Researcher: The target is bacterial 7,8-dihydroneopterin aldolase.

Target sequence: MNLCWLRIHNAEFYAYHGAKDAERLLGGKFQVDAELCYDAEPAVRSDSLRSALNYEQVLECIHHVVYENSYHLLETLAHRLLVALFQQFPILRQARVRVRKLYVPLRYAVEYIEIEQSADRSIFEASRAEAGEEKPMSK

Starting minibinder: GYLEREIAKNQWLVEMVKDIIKDYRELIRELRANRSLSAAERRKQVRIVQNRIEYFQGRIVQHKQEIERLKRRL

Predicted starting complex, target first:
Amino acid sequence: MNLCWLRIHNAEFYAYHGAKDAERLLGGKFQVDAELCYDAEPAVRSDSLRSALNYEQVLECIHHVVYENSYHLLETLAHRLLVALFQQFPILRQARVRVRKLYVPLRYAVEYIEIEQSADRSIFEASRAEAGEEKPMSK
Amino acid sequence: GYLEREIAKNQWLVEMVKDIIKDYRELIRELRANRSLSAAERRKQVRIVQNRIEYFQGRIVQHKQEIERLKRRL
């Protein structure tokens, strides 16, 4: 086993998440970090992208989640990112995501607001089973 | 119709952002007068707020440009 961490730093988006109607109308700058753990032994042995966690596909997944809906909470966006990553990449063992909202119009000298969430696959699978959302996914 | 509603939305956003900038300018005045902070801390916090103002000034330009684009389609 050869645990490898793929890290995506500061993927930038302009999106319409926010708890207030004005925030969702105005939009804002968002950044996403992702830290993804997988066993790289098959990829190292074969020198094949097919056996690795493909960072282009990871970026496409993140992009899709950020733009498919407007969410009120950064926590919700971070949670949806984790769910999508675990669902799309079976090789993924652990994930950590950070979502930053820049230029929040708060009357404070604050540079950004950040939410971080993480899970491993066993916790992710247990969370789905406890919620009663064990859904067979068509492949 | 649709174009008139989109123009009104962007006009409302311009006014909302102007109010945000006004509040930030007031905050800068408060920070500069705040003797509970060191001079270095005051400068740091003022710089953060100034960067906010610059960002929101850019947003006003964008919304005004969108208003002009929409008006050309009327």

Modeller: The structures and the shifts in binding all come from computer predictions, and none is measured.

Researcher: What does I20Y do in the binder's first helix?

Modeller: It is predicted to be helpful, and this variant becomes the working design. Tyrosine rests on target P105 as isoleucine does, and an aromatic face may suit the proline ring better. Elsewhere, binder R52 gains hydrogen bonds to the backbone of target L106 and Y108, while binder W12 and Y24 give up some contacts.

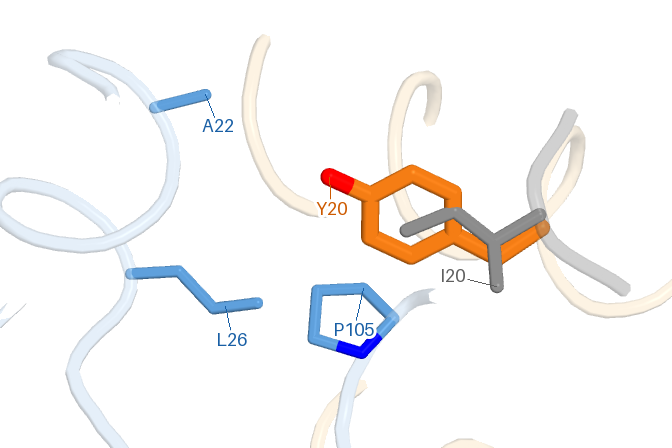
I20Y with target A22, L26 and P105, showing the old side chain in gray, the new one in orange and target residues in blue. Here and below, any dashes link polar atoms that lie close in one sampled model; the text counts only contacts that most of the models share.

Researcher: And Y55K, in the second helix?

Modeller: Predicted binding is sharply reduced. The tyrosine lies against target K29 and Y103, but with lysine the binder cannot be placed reliably. Replacing a broad ring with a positive charge near target K29 may be the trouble.

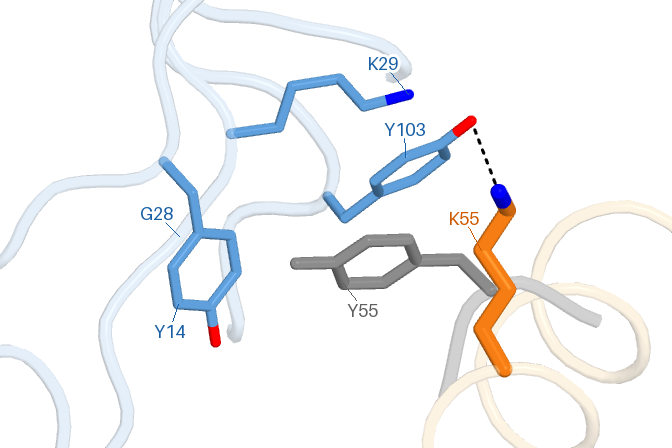
Y55K with target Y14, G28, K29 and Y103.

Researcher: How does I48M fare on that same helix?

Modeller: It comes out behind in the prediction. Both side chains touch target A109, V110 and E111, although binder Y55 loses contact with target K29. The branched isoleucine may fit this loop better than flexible methionine.

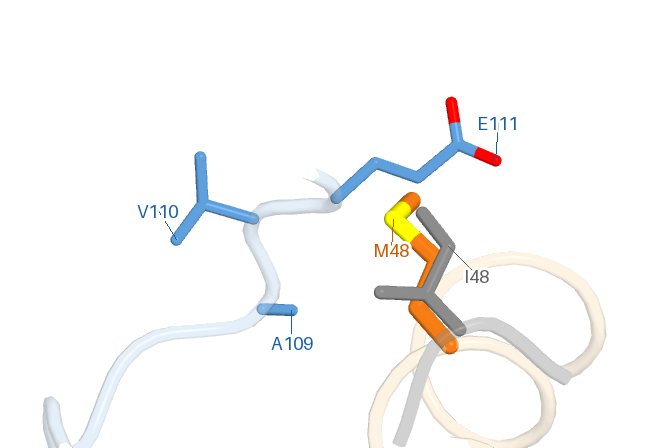
I48M with target A109, V110 and E111.

Researcher: What about E30S/N51S, a change in each helix?

Modeller: The pair is expected to hurt. Binder position 30 loses its salt bridge to target R107, while binder D23 gains one. Position 51 only grazes target Y103 with either side chain. Neither change can be singled out as the cause.

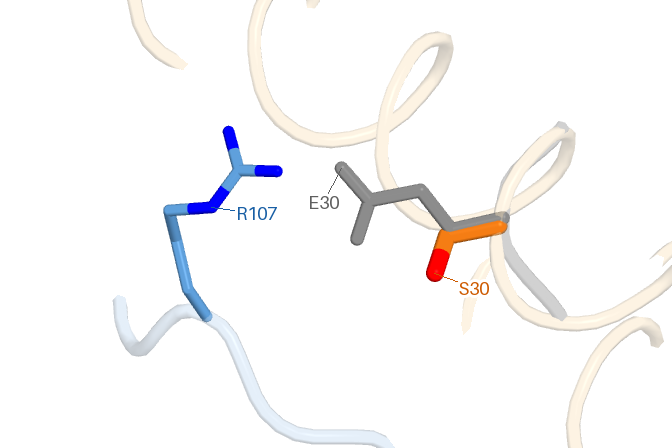
E30S with target R107.

Researcher: Does E26D, in the first helix, make a difference?

Modeller: Predicted binding is essentially unchanged. Either acid only brushes target R107 here, so shortening it probably costs little. The working design keeps E26.

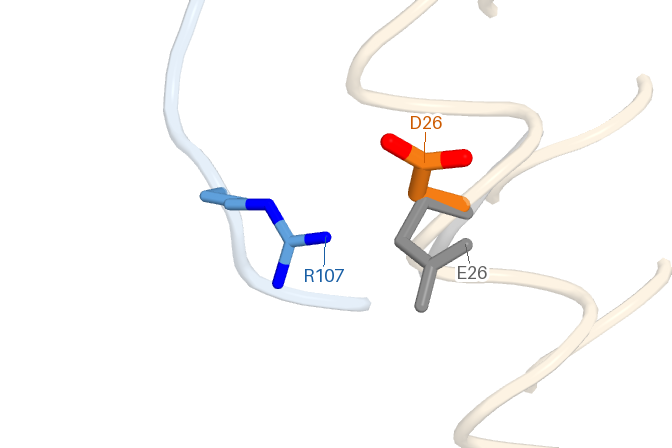
E26D with target R107.

Researcher: What happens with I48L/Y55E?

Modeller: It is predicted to be very harmful. The original residues cover target A109 to E111, K29 and Y103, but the variant has no dependable placement from which to read new contacts. A charge replacing the ring at binder position 55 is again a suspect, though the leucine may contribute.

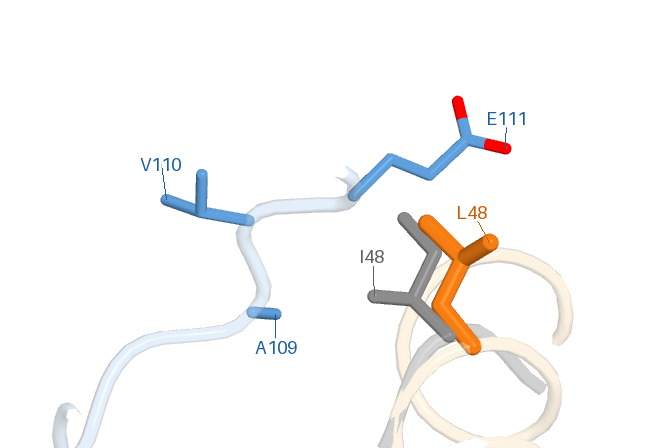
I48L, with the variant overlaid on the earlier design's pose, beside target A109, V110 and E111.

Researcher: And M16L/Q62F?

Modeller: This comes out ahead in the prediction, and both changes join the working design. In the first helix, methionine sits against target A22 and L26, whereas leucine just skims A22, and binder W12 regains its contact with that alanine. Position 62, in the second helix, makes no lasting target contact before or after. The contacts don't clearly explain the gain or say which change supplies it.

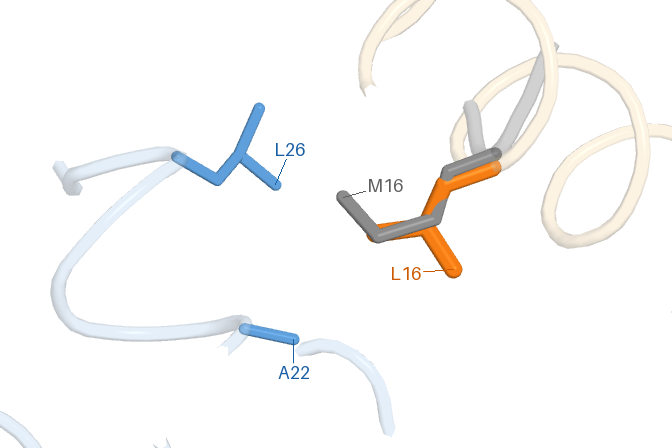
M16L with target A22 and L26.

Researcher: How about L27E in the first helix?

Modeller: Predicted binding is reduced. Leucine nestles against target R107 and Y108, while glutamate keeps only R107. The salt bridge that binder E26 makes to R107 in the working design also goes, along with hydrogen bonds from binder Y24 and R52 to the backbone of target L106 and V104, respectively. Despite the nearby arginine, this spot seems to prefer a nonpolar side chain.

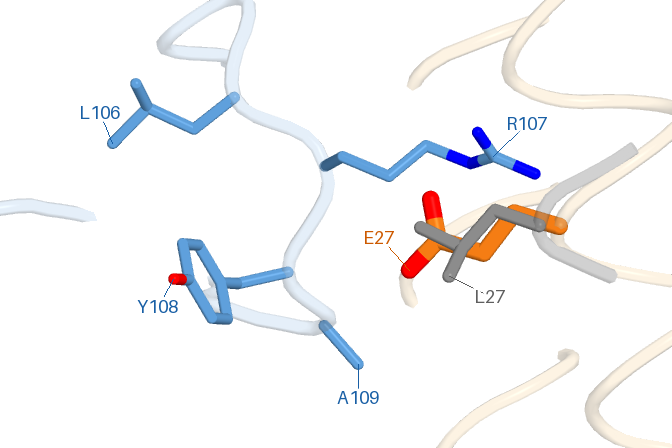
L27E with target L106, R107, Y108 and A109.

Researcher: And Y24D, a helical turn away?

Modeller: That is expected to help, and it is carried forward. Tyrosine touches target P105 and hydrogen-bonds to the L106 backbone, while aspartate hardly reaches L106. Binder E26 also loses its salt bridge to target R107. These losses don't account for the improvement, though a smaller residue might leave the target loop more room.

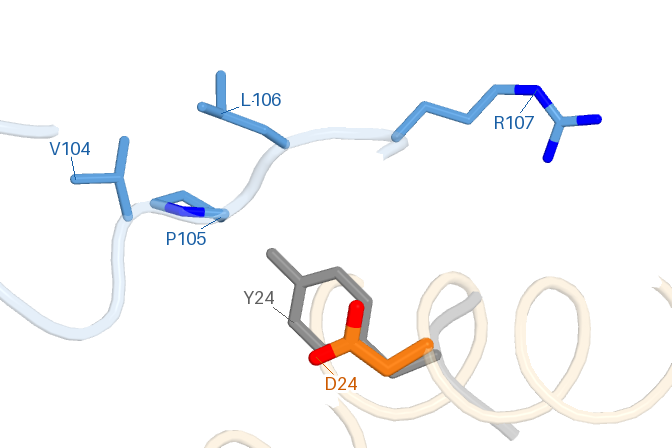
Y24D with target V104, P105, L106 and R107.

Researcher: What does Y55S do?

Modeller: It is predicted to be harmful. Serine still contacts target Y103, as tyrosine does in the working design, but presumably offers that ring too little surface.

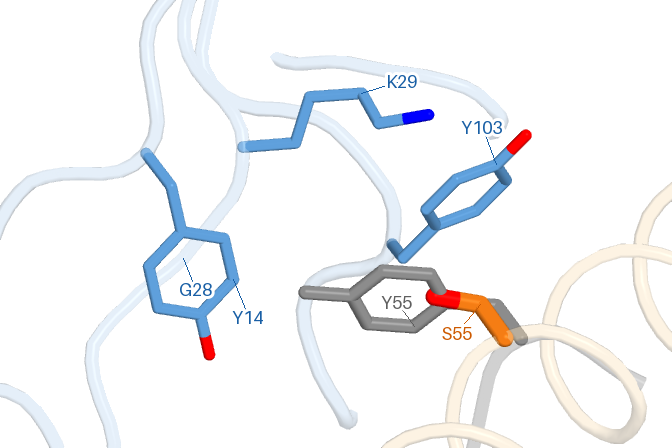
Y55S with target Y14, G28, K29 and Y103.

Researcher: What about R59F, further along the second helix?

Modeller: It falls far behind in the prediction. Arginine both lies against target Y14 and hydrogen-bonds to it. Phenylalanine touches target Y14 and L26 but cannot form that bond, which may explain part of the cost. Binder L13 also loses target L25, while binder Y55 gains a hydrogen bond to the target's K29 backbone.

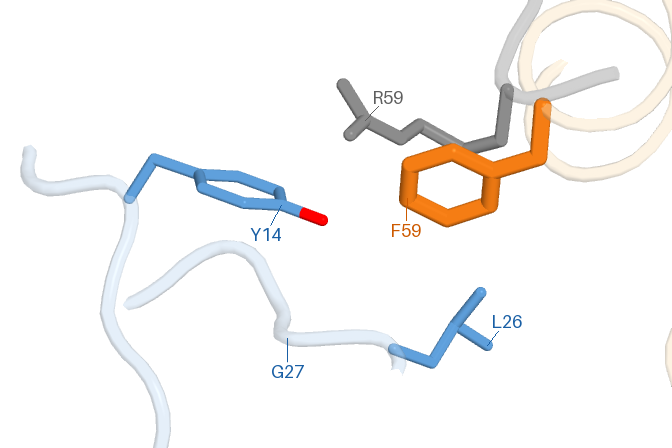
R59F with target Y14, L26 and G27.

Researcher: And R59H?

Modeller: It is expected to hurt, though less than phenylalanine. Histidine keeps the contact and hydrogen bond with target Y14 and adds target L26, while binder D23 gains a salt bridge to target R107. The bond to Y14 may soften the loss, but arginine's reach or charge seems to matter too.

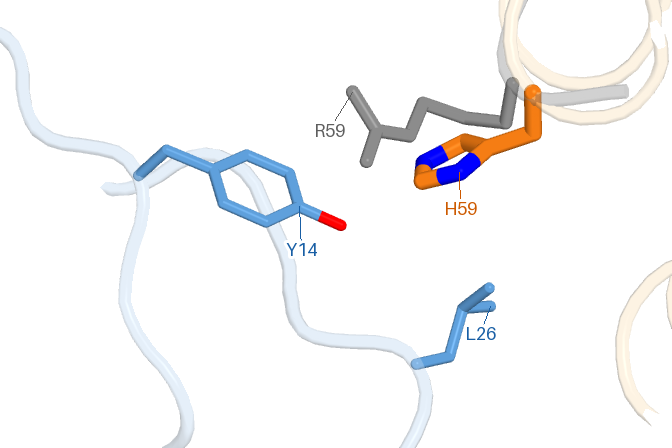
R59H with target Y14 and L26.

Researcher: How does Y55V compare with the working design?

Modeller: Predicted binding is reduced. Valine keeps the contact with target Y103, yet falls short as serine does. That suggests being nonpolar is not enough, and that the size or shape of tyrosine's ring counts.

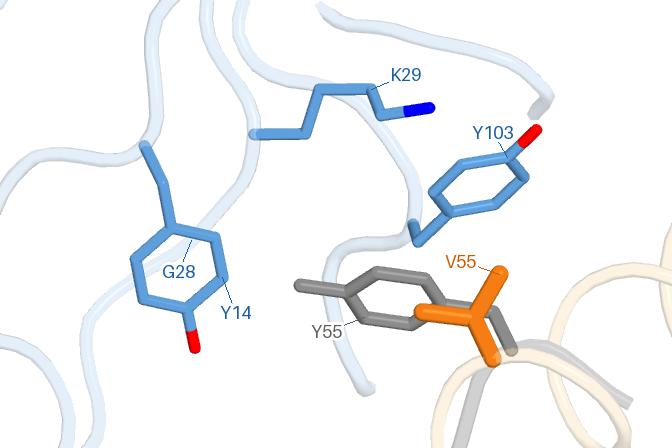
Y55V with target Y14, G28, K29 and Y103.

Researcher: What about L13F/E30R, both in the first helix?

Modeller: Together they are predicted to be harmful. Phenylalanine meets target L25 and L26 as leucine does, while arginine gives up the salt bridge to target R107. Binder W12 loses target A22, although binder Y55 and H63 pick up target K29 and L26, respectively. Extra bulk at position 13 or charge repulsion at position 30 could be responsible.

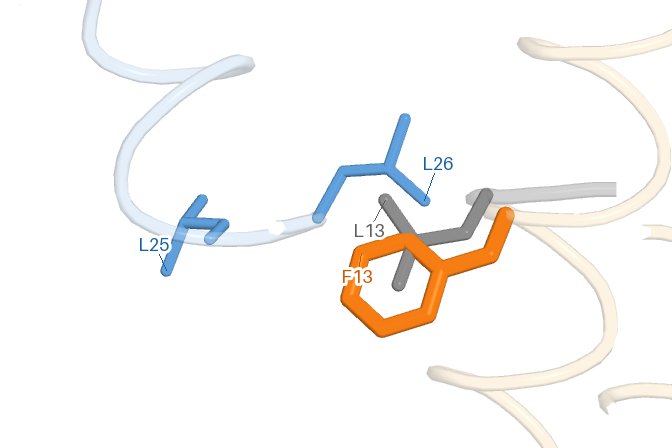
L13F with target L25 and L26.

Researcher: And E30Y/R52F?

Modeller: This variant comes out behind in the prediction. Binder R52, in the second helix, lies on target Y103 and hydrogen-bonds to the backbone of V104, L106, Y108 and V110. Phenylalanine touches Y103 and V104 but makes none of those bonds. Tyrosine at position 30 drops the salt bridge, and binder I48 and F56 lose target V110 and P105, respectively. The missing backbone bonds are a plausible cause, but R52F is not seen alone.

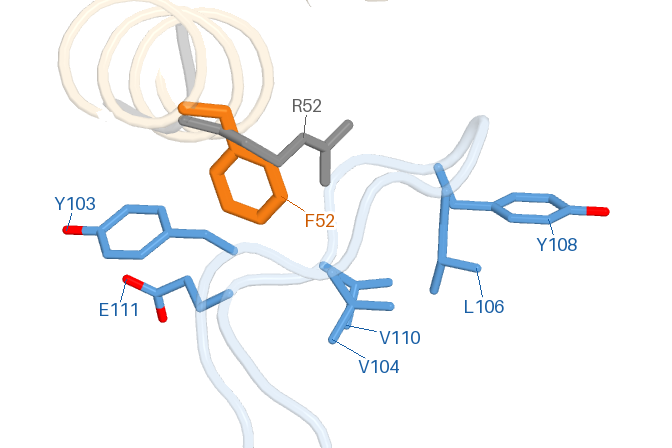
R52F with target Y103, V104, L106, Y108, V110 and E111.

Researcher: What does E30D do?

Modeller: It is predicted to be harmless, with no clear gain, so E30 stays. The shorter aspartate loses the salt bridge to target R107 and has no stable target contact. That bridge therefore looks dispensable, and its loss is unlikely by itself to explain the paired variants involving this position.

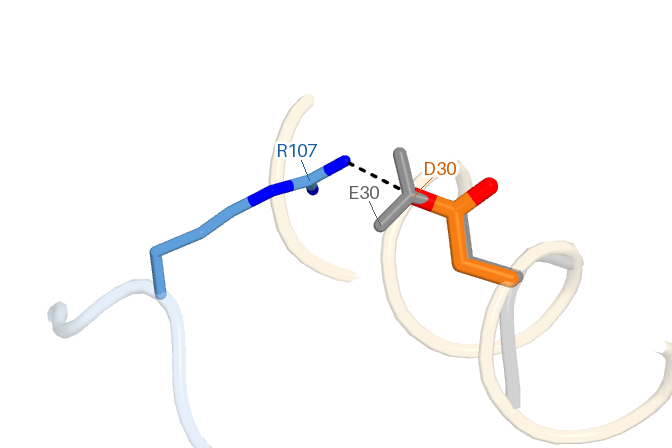
E30D with target R107.

Researcher: Which design ranks best overall?

Modeller: The one carrying M16L/I20Y/Y24D/Q62F. Its predicted binding is greatly improved over the start, and its interface is modelled with confidence.

Final sequence: GYLEREIAKNQWLVELVKDYIKDDRELIRELRANRSLSAAERRKQVRIVQNRIEYFQGRIVFHKQEIERLKRRL

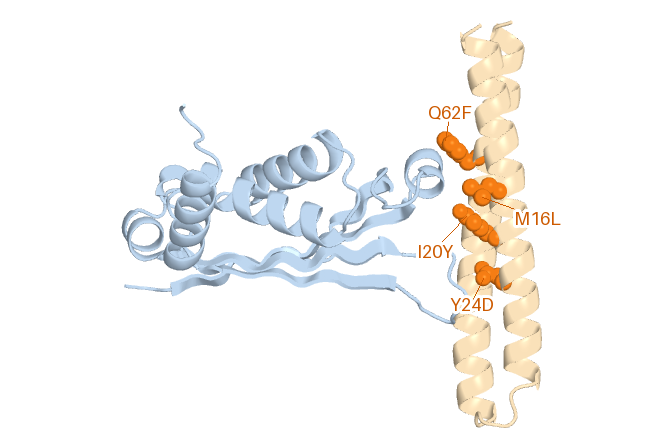
The final complex, with the target in pale blue, the binder in pale orange and side chains that differ from the start as orange spheres.

Researcher: So what does this target want from a binder?

Modeller: The predictions favor a binder whose helices hold the target loop from Y103 to E111. On the first helix, that means tyrosine at position 20 against target P105, nonpolar leucine at 27 against target R107 and Y108, and aspartate over tyrosine at 24. Binder W12, L13 and V17 cover the nonpolar patch of target A22, L25 and L26, and binder L16 and F62 are favored as a pair.

On the second helix, they favor branched isoleucine at 48, tyrosine's ring at 55 against target Y103, and arginine at 59 bonding to target Y14. Arginine at 52 probably matters as a hydrogen bond donor to the loop backbone.

The acids at binder positions 26 and 30 can each be shortened at little predicted cost. The predictions argue against a small or charged residue at 55, glutamate at 27, methionine at 48, and histidine or especially phenylalanine at 59.